# Side-chain swaps in a minibinder against a Kushneria YcgL domain protein

The target was the YcgL domain-containing protein KSP9073_02626 from Kushneria.

Target sequence: MTPTPLLCQIYKSPRQEEMFLYVDRTRGLDVVPQALLEGFGPPQSIMMMIMTPERTLARVDTARVIEALKEKGYYLQMPPGGDARTRDQAFDVSGGADDQSA

Starting binder: SAFRRRNEREFEEFQALLEAKILGLGVDEREFKRRVRDFSRLLARYIRELRREGRSEAWIDHVKDFKAYILSMLN

Backbone model:
């Protein structure tokens, strides 16, 4: 089984400056839950690229992004805990106990 | 961001060119590479504006990743 490269559109949240949404461009924003988009705000397109496992990106694991794009058609990158504060958990409901940015 | 909005047409045009290149739609290779170099300079200006405005490092890193991505297509 070979990975299939995906054309990915990347959006920035106007409400959460450190939150980004990766979307399979061929499926578009229609696959993104409405509640997510309401919290994310109007998506601001910032770039487009083919997502492959060999692509090294500063803020995301491309393998995990590819998995999410294939499974759901989108990947929500949560704000990093970059300035030693507890990470903002606006959309992180997966059990936040592993946040060690403090 | 104000910079993104002021340059919205240039971003839209480059996205269309990039998509055409990815889809193999007969983009002239020499012209494509010239357009990549021009747009990478626009992205460098965008990064400087984001820093001057005090925008997040996450946002800046995404733009840097995009710049690196399109420059990788010169090979």
């Amino acid at each position: 089984m070979t990975p299939t490269p995906l054309l990915c559109q990347i959006y920035k949240s106007p409400r959460q400056e450190e939150m980004f949404l990766y979307v399979d461009r061929t499926r578009g924003l229609d696959v993104v839950p409405q509640a997510l988009l309401e919290g994310f705000g109007p998506p601001q397109s910032i770039m487009m690229m083919i997502m492959t496992p060999e692509r090294t990106l500063a803020r995301v694991d491309t393998a995990r992004v590819i998995e999410a794009l294939k499974e759901k058609g989108y990947y929500l990158q949560m704000p990093p805990g970059g300035d030693a504060r507890t990470r903002d958990q606006a959309f992180d409901v997966s059990g936040g106990a592993d946040d060690q940015s403090a | 961001s104000a910079f993104r909005r002021r340059n919205e047409r240039e971003f839209e045009e480059f996205q269309a060119l990039l998509e055409a290149k990815i889809l193999g739609l007969g983009v002239d290779e020499r012209e494509f590479k010239r357009r990549v170099r021009d747009f990478s300079r626009l992205l460098a200006r965008y990064i400087r504006e984001l820093r001057r405005e005090g925008r997040s490092e996450a946002w800046i890193d995404h733009v840097k990743d995009f710049k690196a991505y399109i420059l990788s297509m010169l090979n």

All structures and binding effects described here, however plausible, were predicted rather than measured.

## 1. Position 15

The first step, Q15V, replaced a helix 1 glutamine that hydrogen-bonded to target Gln9 and lay against target Met48. Applied to the starting design, the swap was predicted to disfavor binding and was dropped. Valine only grazed target Met48, so the hydrogen bond was probably lost without compensating packing.

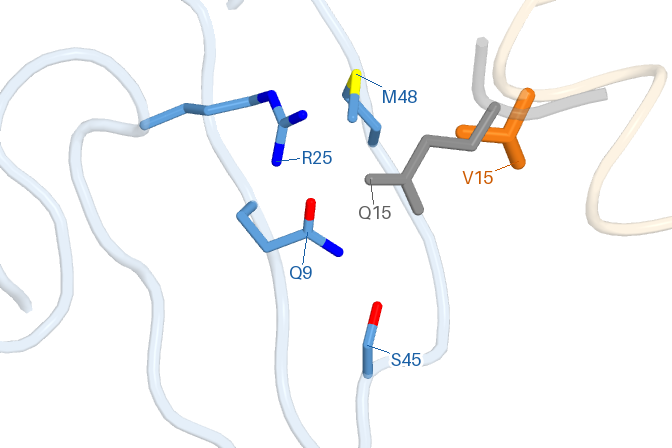
Q15V, with the old side chain in gray, the new in orange, and target Gln9, Arg25, Ser45 and Met48 in blue. Only one of the repeated predictions is pictured each time, with dashes for its possible hydrogen bonds; the discussion ignores those that don't recur across predictions.

## 2. Positions 56 and 66

S56R changed a loop serine beside target Glu17 and Glu18, and F66K a helix 3 phenylalanine resting on target Met47. With both in the binder, predicted affinity fell, and neither was kept. Arg56 formed a salt bridge with target Glu17, but the binder shifted and lost polar contacts elsewhere. Placing lysine's charge near the nonpolar target Met47 may have contributed.

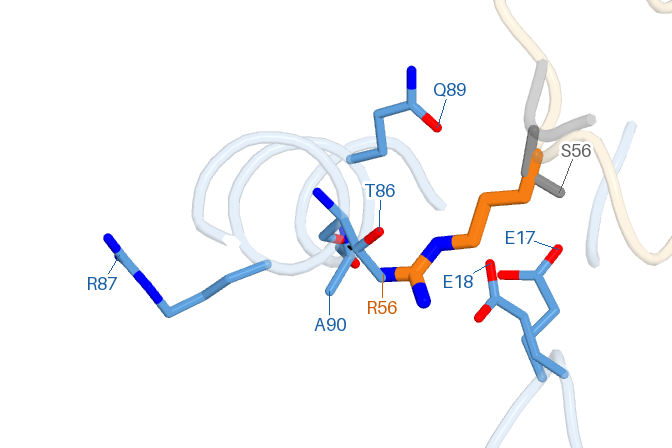
S56R near target Glu17, Glu18, Thr86 and Gln89, with the old binder superimposed on the new pose.

## 3. Positions 55 and 58

R55K altered a loop arginine salt-bridged to target Glu17, while A58Q enlarged a helix 3 alanine touching target Glu18 and Phe20. Versus the best design so far, the pair bound worse in the prediction and was discarded. Gln58 additionally reached target Arg59, but Lys55 made no lasting contact, suggesting that positive charge alone could not preserve the bridge.

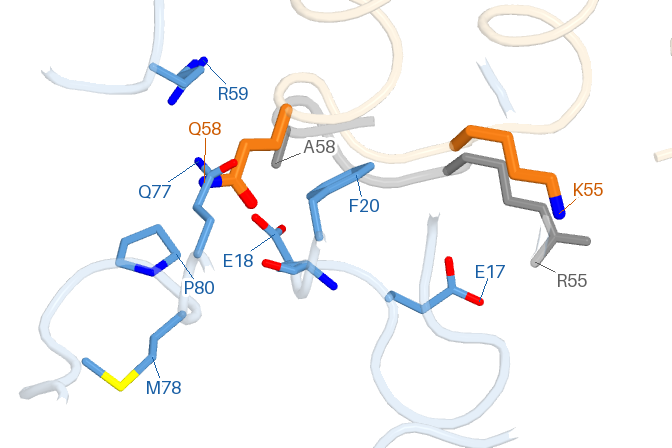
A58Q and R55K with target Glu17, Glu18, Phe20 and Arg59.

## 4. Positions 19 and 62

E19R reversed a helix 1 charge paired with target Arg25. H62I replaced a helix 3 histidine that sat among target Phe20, Ile46, Met47 and Arg59 and hydrogen-bonded to target Tyr22 and Gln77. Together they were expected to leave binding about as tight, and were not adopted. Arg19 now faced a like charge, while Ile62 touched target Phe20 and Met47. Repulsion may have offset a nonpolar gain, although the effects were not separated.

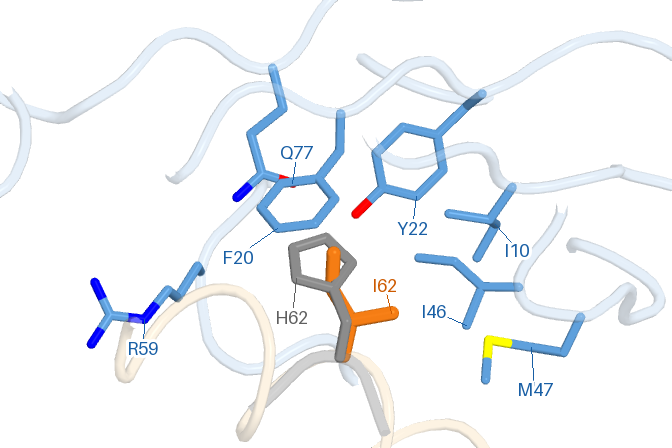
H62I among target Phe20, Tyr22, Met47 and Gln77.

## 5. Positions 15 and 61

Q15T shortened the glutamine bonded to target Gln9, and D61Q neutralized a helix 3 aspartate paired with target Arg59. The change seemed to hurt predicted binding, so the starting design stood. Thr15 still touched target Met48, and Gln61 target Ala58, but the hydrogen bond and salt bridge were gone. Either loss could have been responsible.

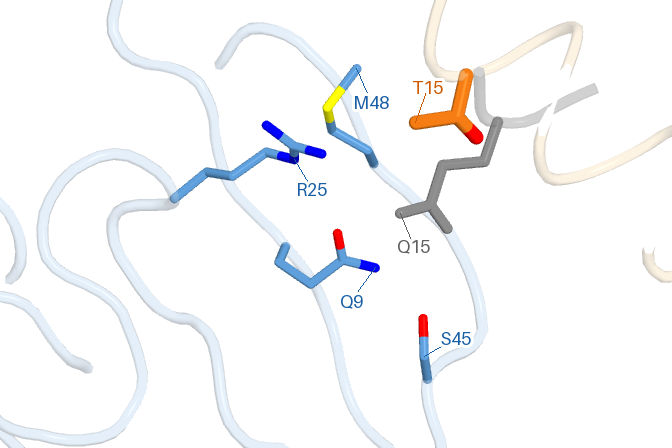
Q15T beside target Gln9, Ser45 and Met48.

## 6. Positions 4 and 62

R4F replaced a helix 1 arginine hydrogen-bonded to the backbone of target Ser45, and H62L the histidine bonded to target Tyr22 and Gln77. Applied to the best design so far, the swaps favored modelled binding, and both were carried forward. Phe4 lay against target Ile46, and Leu62 against target Ile10, Phe20 and Met47. These nonpolar strand residues probably rewarded hydrophobic cover more than the lost hydrogen bonds cost, though neither swap was tested alone.

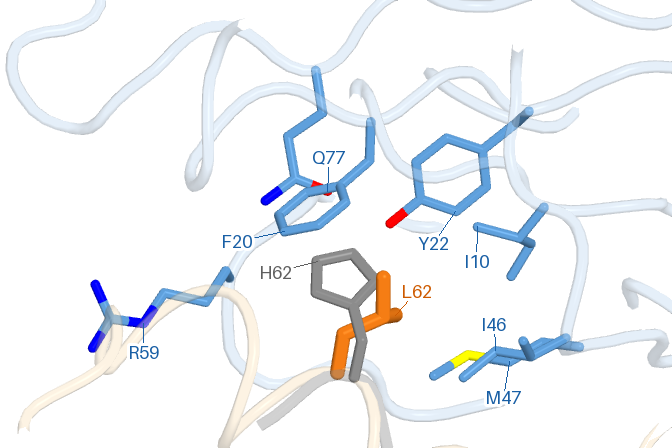
H62L among target Ile10, Phe20, Tyr22, Met47 and Gln77.

## 7. Positions 19 and 62

E19F replaced the glutamate contacting target Arg25 and Met48, while L62I reshaped the leucine against target Ile10, Phe20 and Met47. When both were introduced, computed affinity rose, and they were retained. Phe19 spread across target Leu7, Arg25 and Met48, and binder Gln15 gained a hydrogen bond to the backbone of target Met47. Ile62 kept only target Phe20. Broader packing along helix 1 was a plausible but unisolated cause.

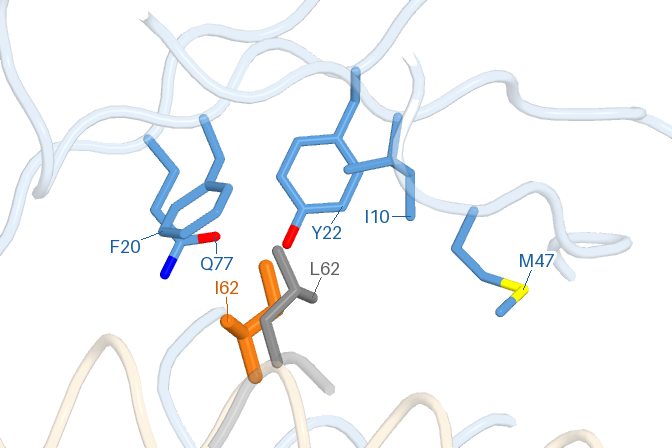
L62I with target Ile10, Phe20 and Met47.

## 8. Position 65

D65L replaced a helix 3 aspartate that touched target Leu57 and hydrogen-bonded to the backbone of target Ala58. Compared with the best design so far, this variant was predicted to bind far worse and was dropped. Leucine contacted target Met49 instead. Its side chain could not accept a hydrogen bond, which probably cost the binder an anchor on the target loop.

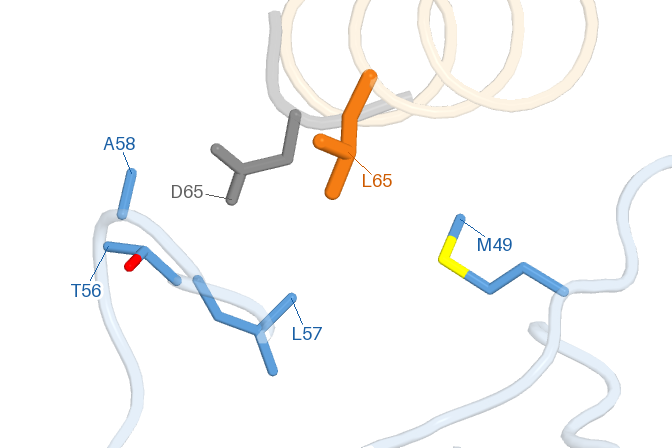
D65L near target Met49, Leu57 and Ala58.

## 9. Positions 19 and 65

F19L removed the ring covering target Leu7, Arg25 and Met48, and D65I the aspartate bonded to target Ala58. The pair was expected to leave the binder holding far less tightly and was set aside. The pose moved, and Leu19 reached only target Met48. Ile65 touched target Leu57 and Ala58 without the hydrogen bond, again suggesting that this loop needed a polar partner.

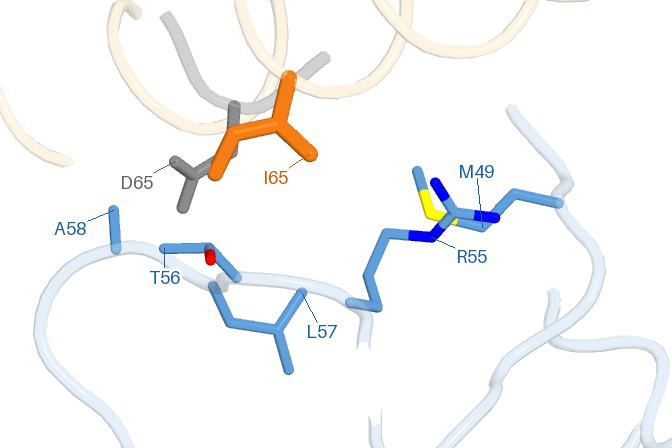
D65I near target Met49, Arg55, Leu57 and Ala58.

## 10. Positions 11 and 39

F11Y added a hydroxyl to a helix 1 ring on target Ile46, while F39L shrank a helix 2 residue on target Met47. The change appeared to hurt modelled binding greatly and was not kept. Tyr11 hydrogen-bonded to the target backbone at Ile46 and Met47, but Leu39 lost contact, and binder Gln15 lost its bonds to target Gln9 and Ser45. The new bonds apparently could not repay these losses.

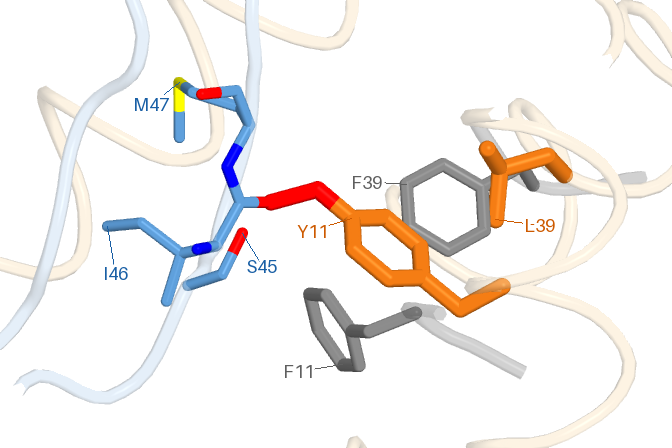
F11Y and F39L beside target Ser45, Ile46 and Met47.

## 11. Positions 4 and 39

F4Q replaced a ring that by now touched target Lys12, Gln44 and Ile46, and F39V the ring on target Met47. Applied to the best design so far, they strongly disfavored predicted binding and were rejected. Neither new side chain held a stable contact, suggesting that aromatic bulk was needed at one or both positions to reach the target strands.

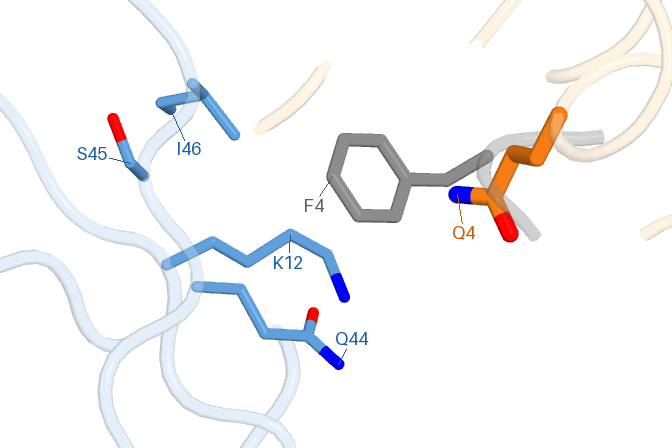
F4Q with target Lys12, Gln44, Ser45 and Ile46.

## 12. Position 15

Q15V was applied again. The glutamine now lay along target Ser45 to Met48, hydrogen-bonding to target Gln9 and the backbone of target Ser45 and Met47. With valine in the binder, predicted affinity rose sharply, and the swap was carried forward.

The binder settled into a different pose, with Val15 against target Leu7, Met48, Met49 and Ile50, and Phe4 along target Ser45 to Met48. The swap that had barely reached the target in step 1 now filled a hydrophobic patch. The intervening changes at binder positions 4, 19 and 62 presumably made this arrangement accessible.

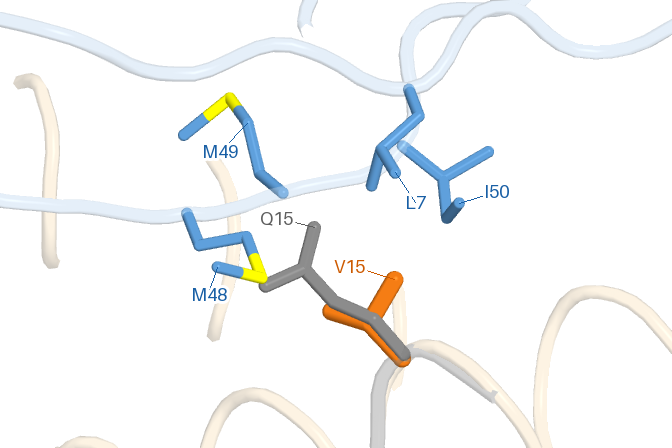
Q15V among target Leu7, Met48, Met49 and Ile50, with the old binder superimposed on the new pose.

## 13. Positions 55 and 62

R55M replaced the arginine paired with target Glu17, and I62N an isoleucine now touching target Ile10, Phe20 and Met47. Versus the best design so far, the variant was computed to bind far worse and was discarded. Met55 traded the salt bridge for contact with target Lys12 and Phe20. Asn62 left the hydrophobic cluster for target Leu57 and the backbone of target Ala58. Both departures may have been costly.

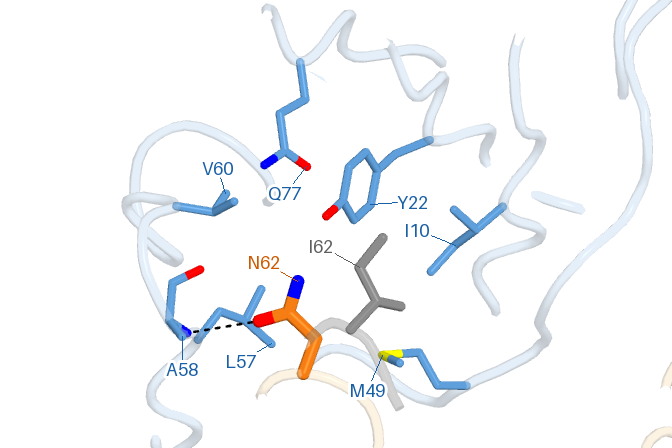
I62N with target Ile10, Tyr22, Leu57 and Ala58.

## 14. Position 23

L23T changed a helix 1 leucine resting on target Pro5. The swap was expected to leave the binder attached about as tightly, and leucine stayed. Threonine preserved the contact, so this position seemed to tolerate a smaller, more polar residue.

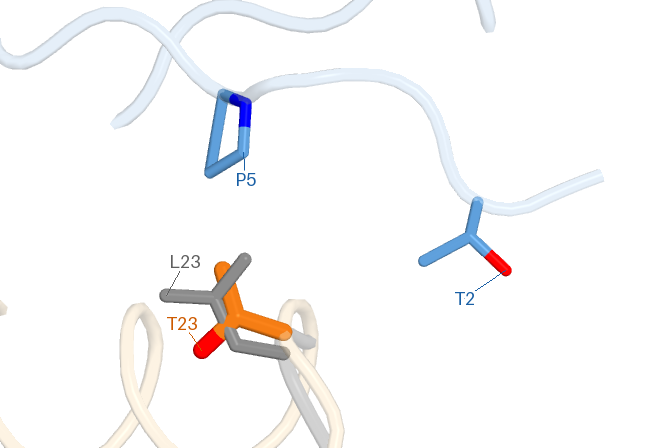
L23T beside target Thr2 and Pro5.

## 15. Positions 22 and 43

I22K replaced a helix 1 isoleucine on target Pro5, and L43A a helix 2 leucine that only brushed target Met47. The change seemed to hurt predicted binding severely and was dropped. Lys22 kept its contact and added a salt bridge to target Glu54, while Ala43 made no stable contact. The interface did not readily explain so large a loss; alanine may have loosened the binder's own core.

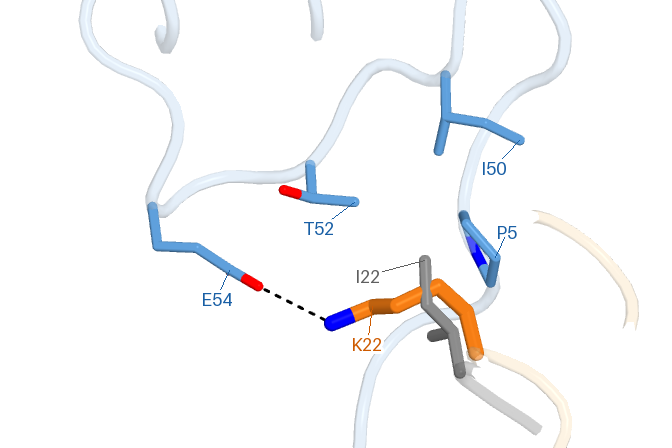
I22K near target Pro5, Ile50 and Glu54.

## 16. Position 4

F4Y added a hydroxyl to the ring lying along target Ser45 to Met48. Applied to the best design so far, it was roughly neutral for computed binding, and phenylalanine remained. Tyrosine touched the same residues, implying that the shared ring supplied the useful packing.

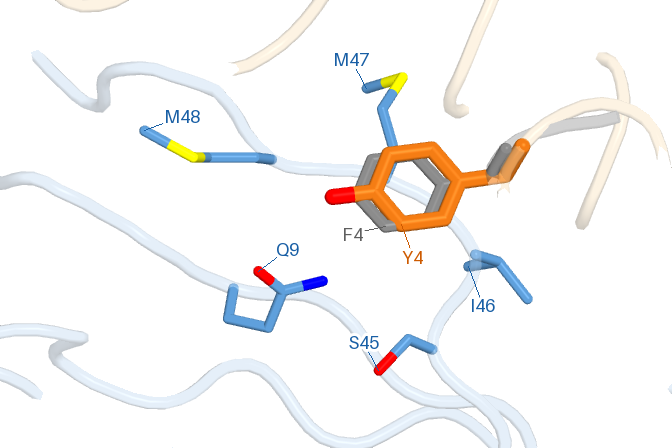
F4Y along target Ser45, Ile46, Met47 and Met48.

## 17. Positions 55 and 63

R55I replaced the arginine bridged to target Glu17, and V63I enlarged a helix 3 valine at the fringe of target Met47. When both entered the binder, predicted affinity fell steeply, and neither was kept. Neither isoleucine held a contact, and binder Ile62 lost target Met47. Every swap at position 55 had broken the salt bridge, making that a likely contributor, although each came with a second swap.

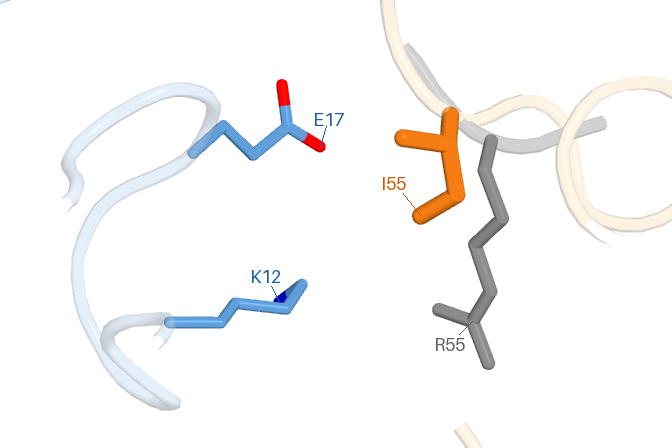
R55I near target Lys12 and Glu17.

## What the predictions favored

The best design overall came from step 12. It carried R4F, Q15V, E19F and H62I and was predicted to bind far better than the start, with a confidently modelled interface.

Final binder: SAFFRRNEREFEEFVALLFAKILGLGVDEREFKRRVRDFSRLLARYIRELRREGRSEAWIDIVKDFKAYILSMLN

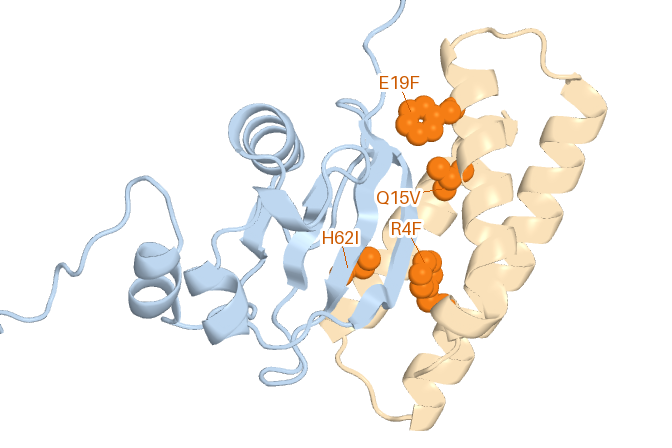
The final complex, with the target in pale blue, the binder in pale orange, and side chains differing from the start as orange spheres.

The predictions favored hydrophobic cover of the target's strands: an aromatic ring at binder position 4 along target Ser45 to Met48, phenylalanine at 19 against target Pro5 and Ile50, and isoleucine or leucine at 62 against target Ile10, Phe20 and Met47. Valine at 15 suited the patch around target Leu7 and Met48, but was favored only after the other swaps were in place.

On the target's loops, they favored keeping polar partners. The clearest case was binder Asp65 on the backbone of target Ala58. Paired swaps also supported binder Arg55 opposite target Glu17, and binder Asp61 opposite target Arg59.

The predictions argued against aliphatic residues at binder position 65 and, less certainly because the swaps were paired, against shrinking Phe39 or Leu43, or introducing glutamine at 4, asparagine at 62, or lysine at 22 or 66. A new hydrogen bond or salt bridge did not by itself signal better predicted binding when established contacts were lost alongside it.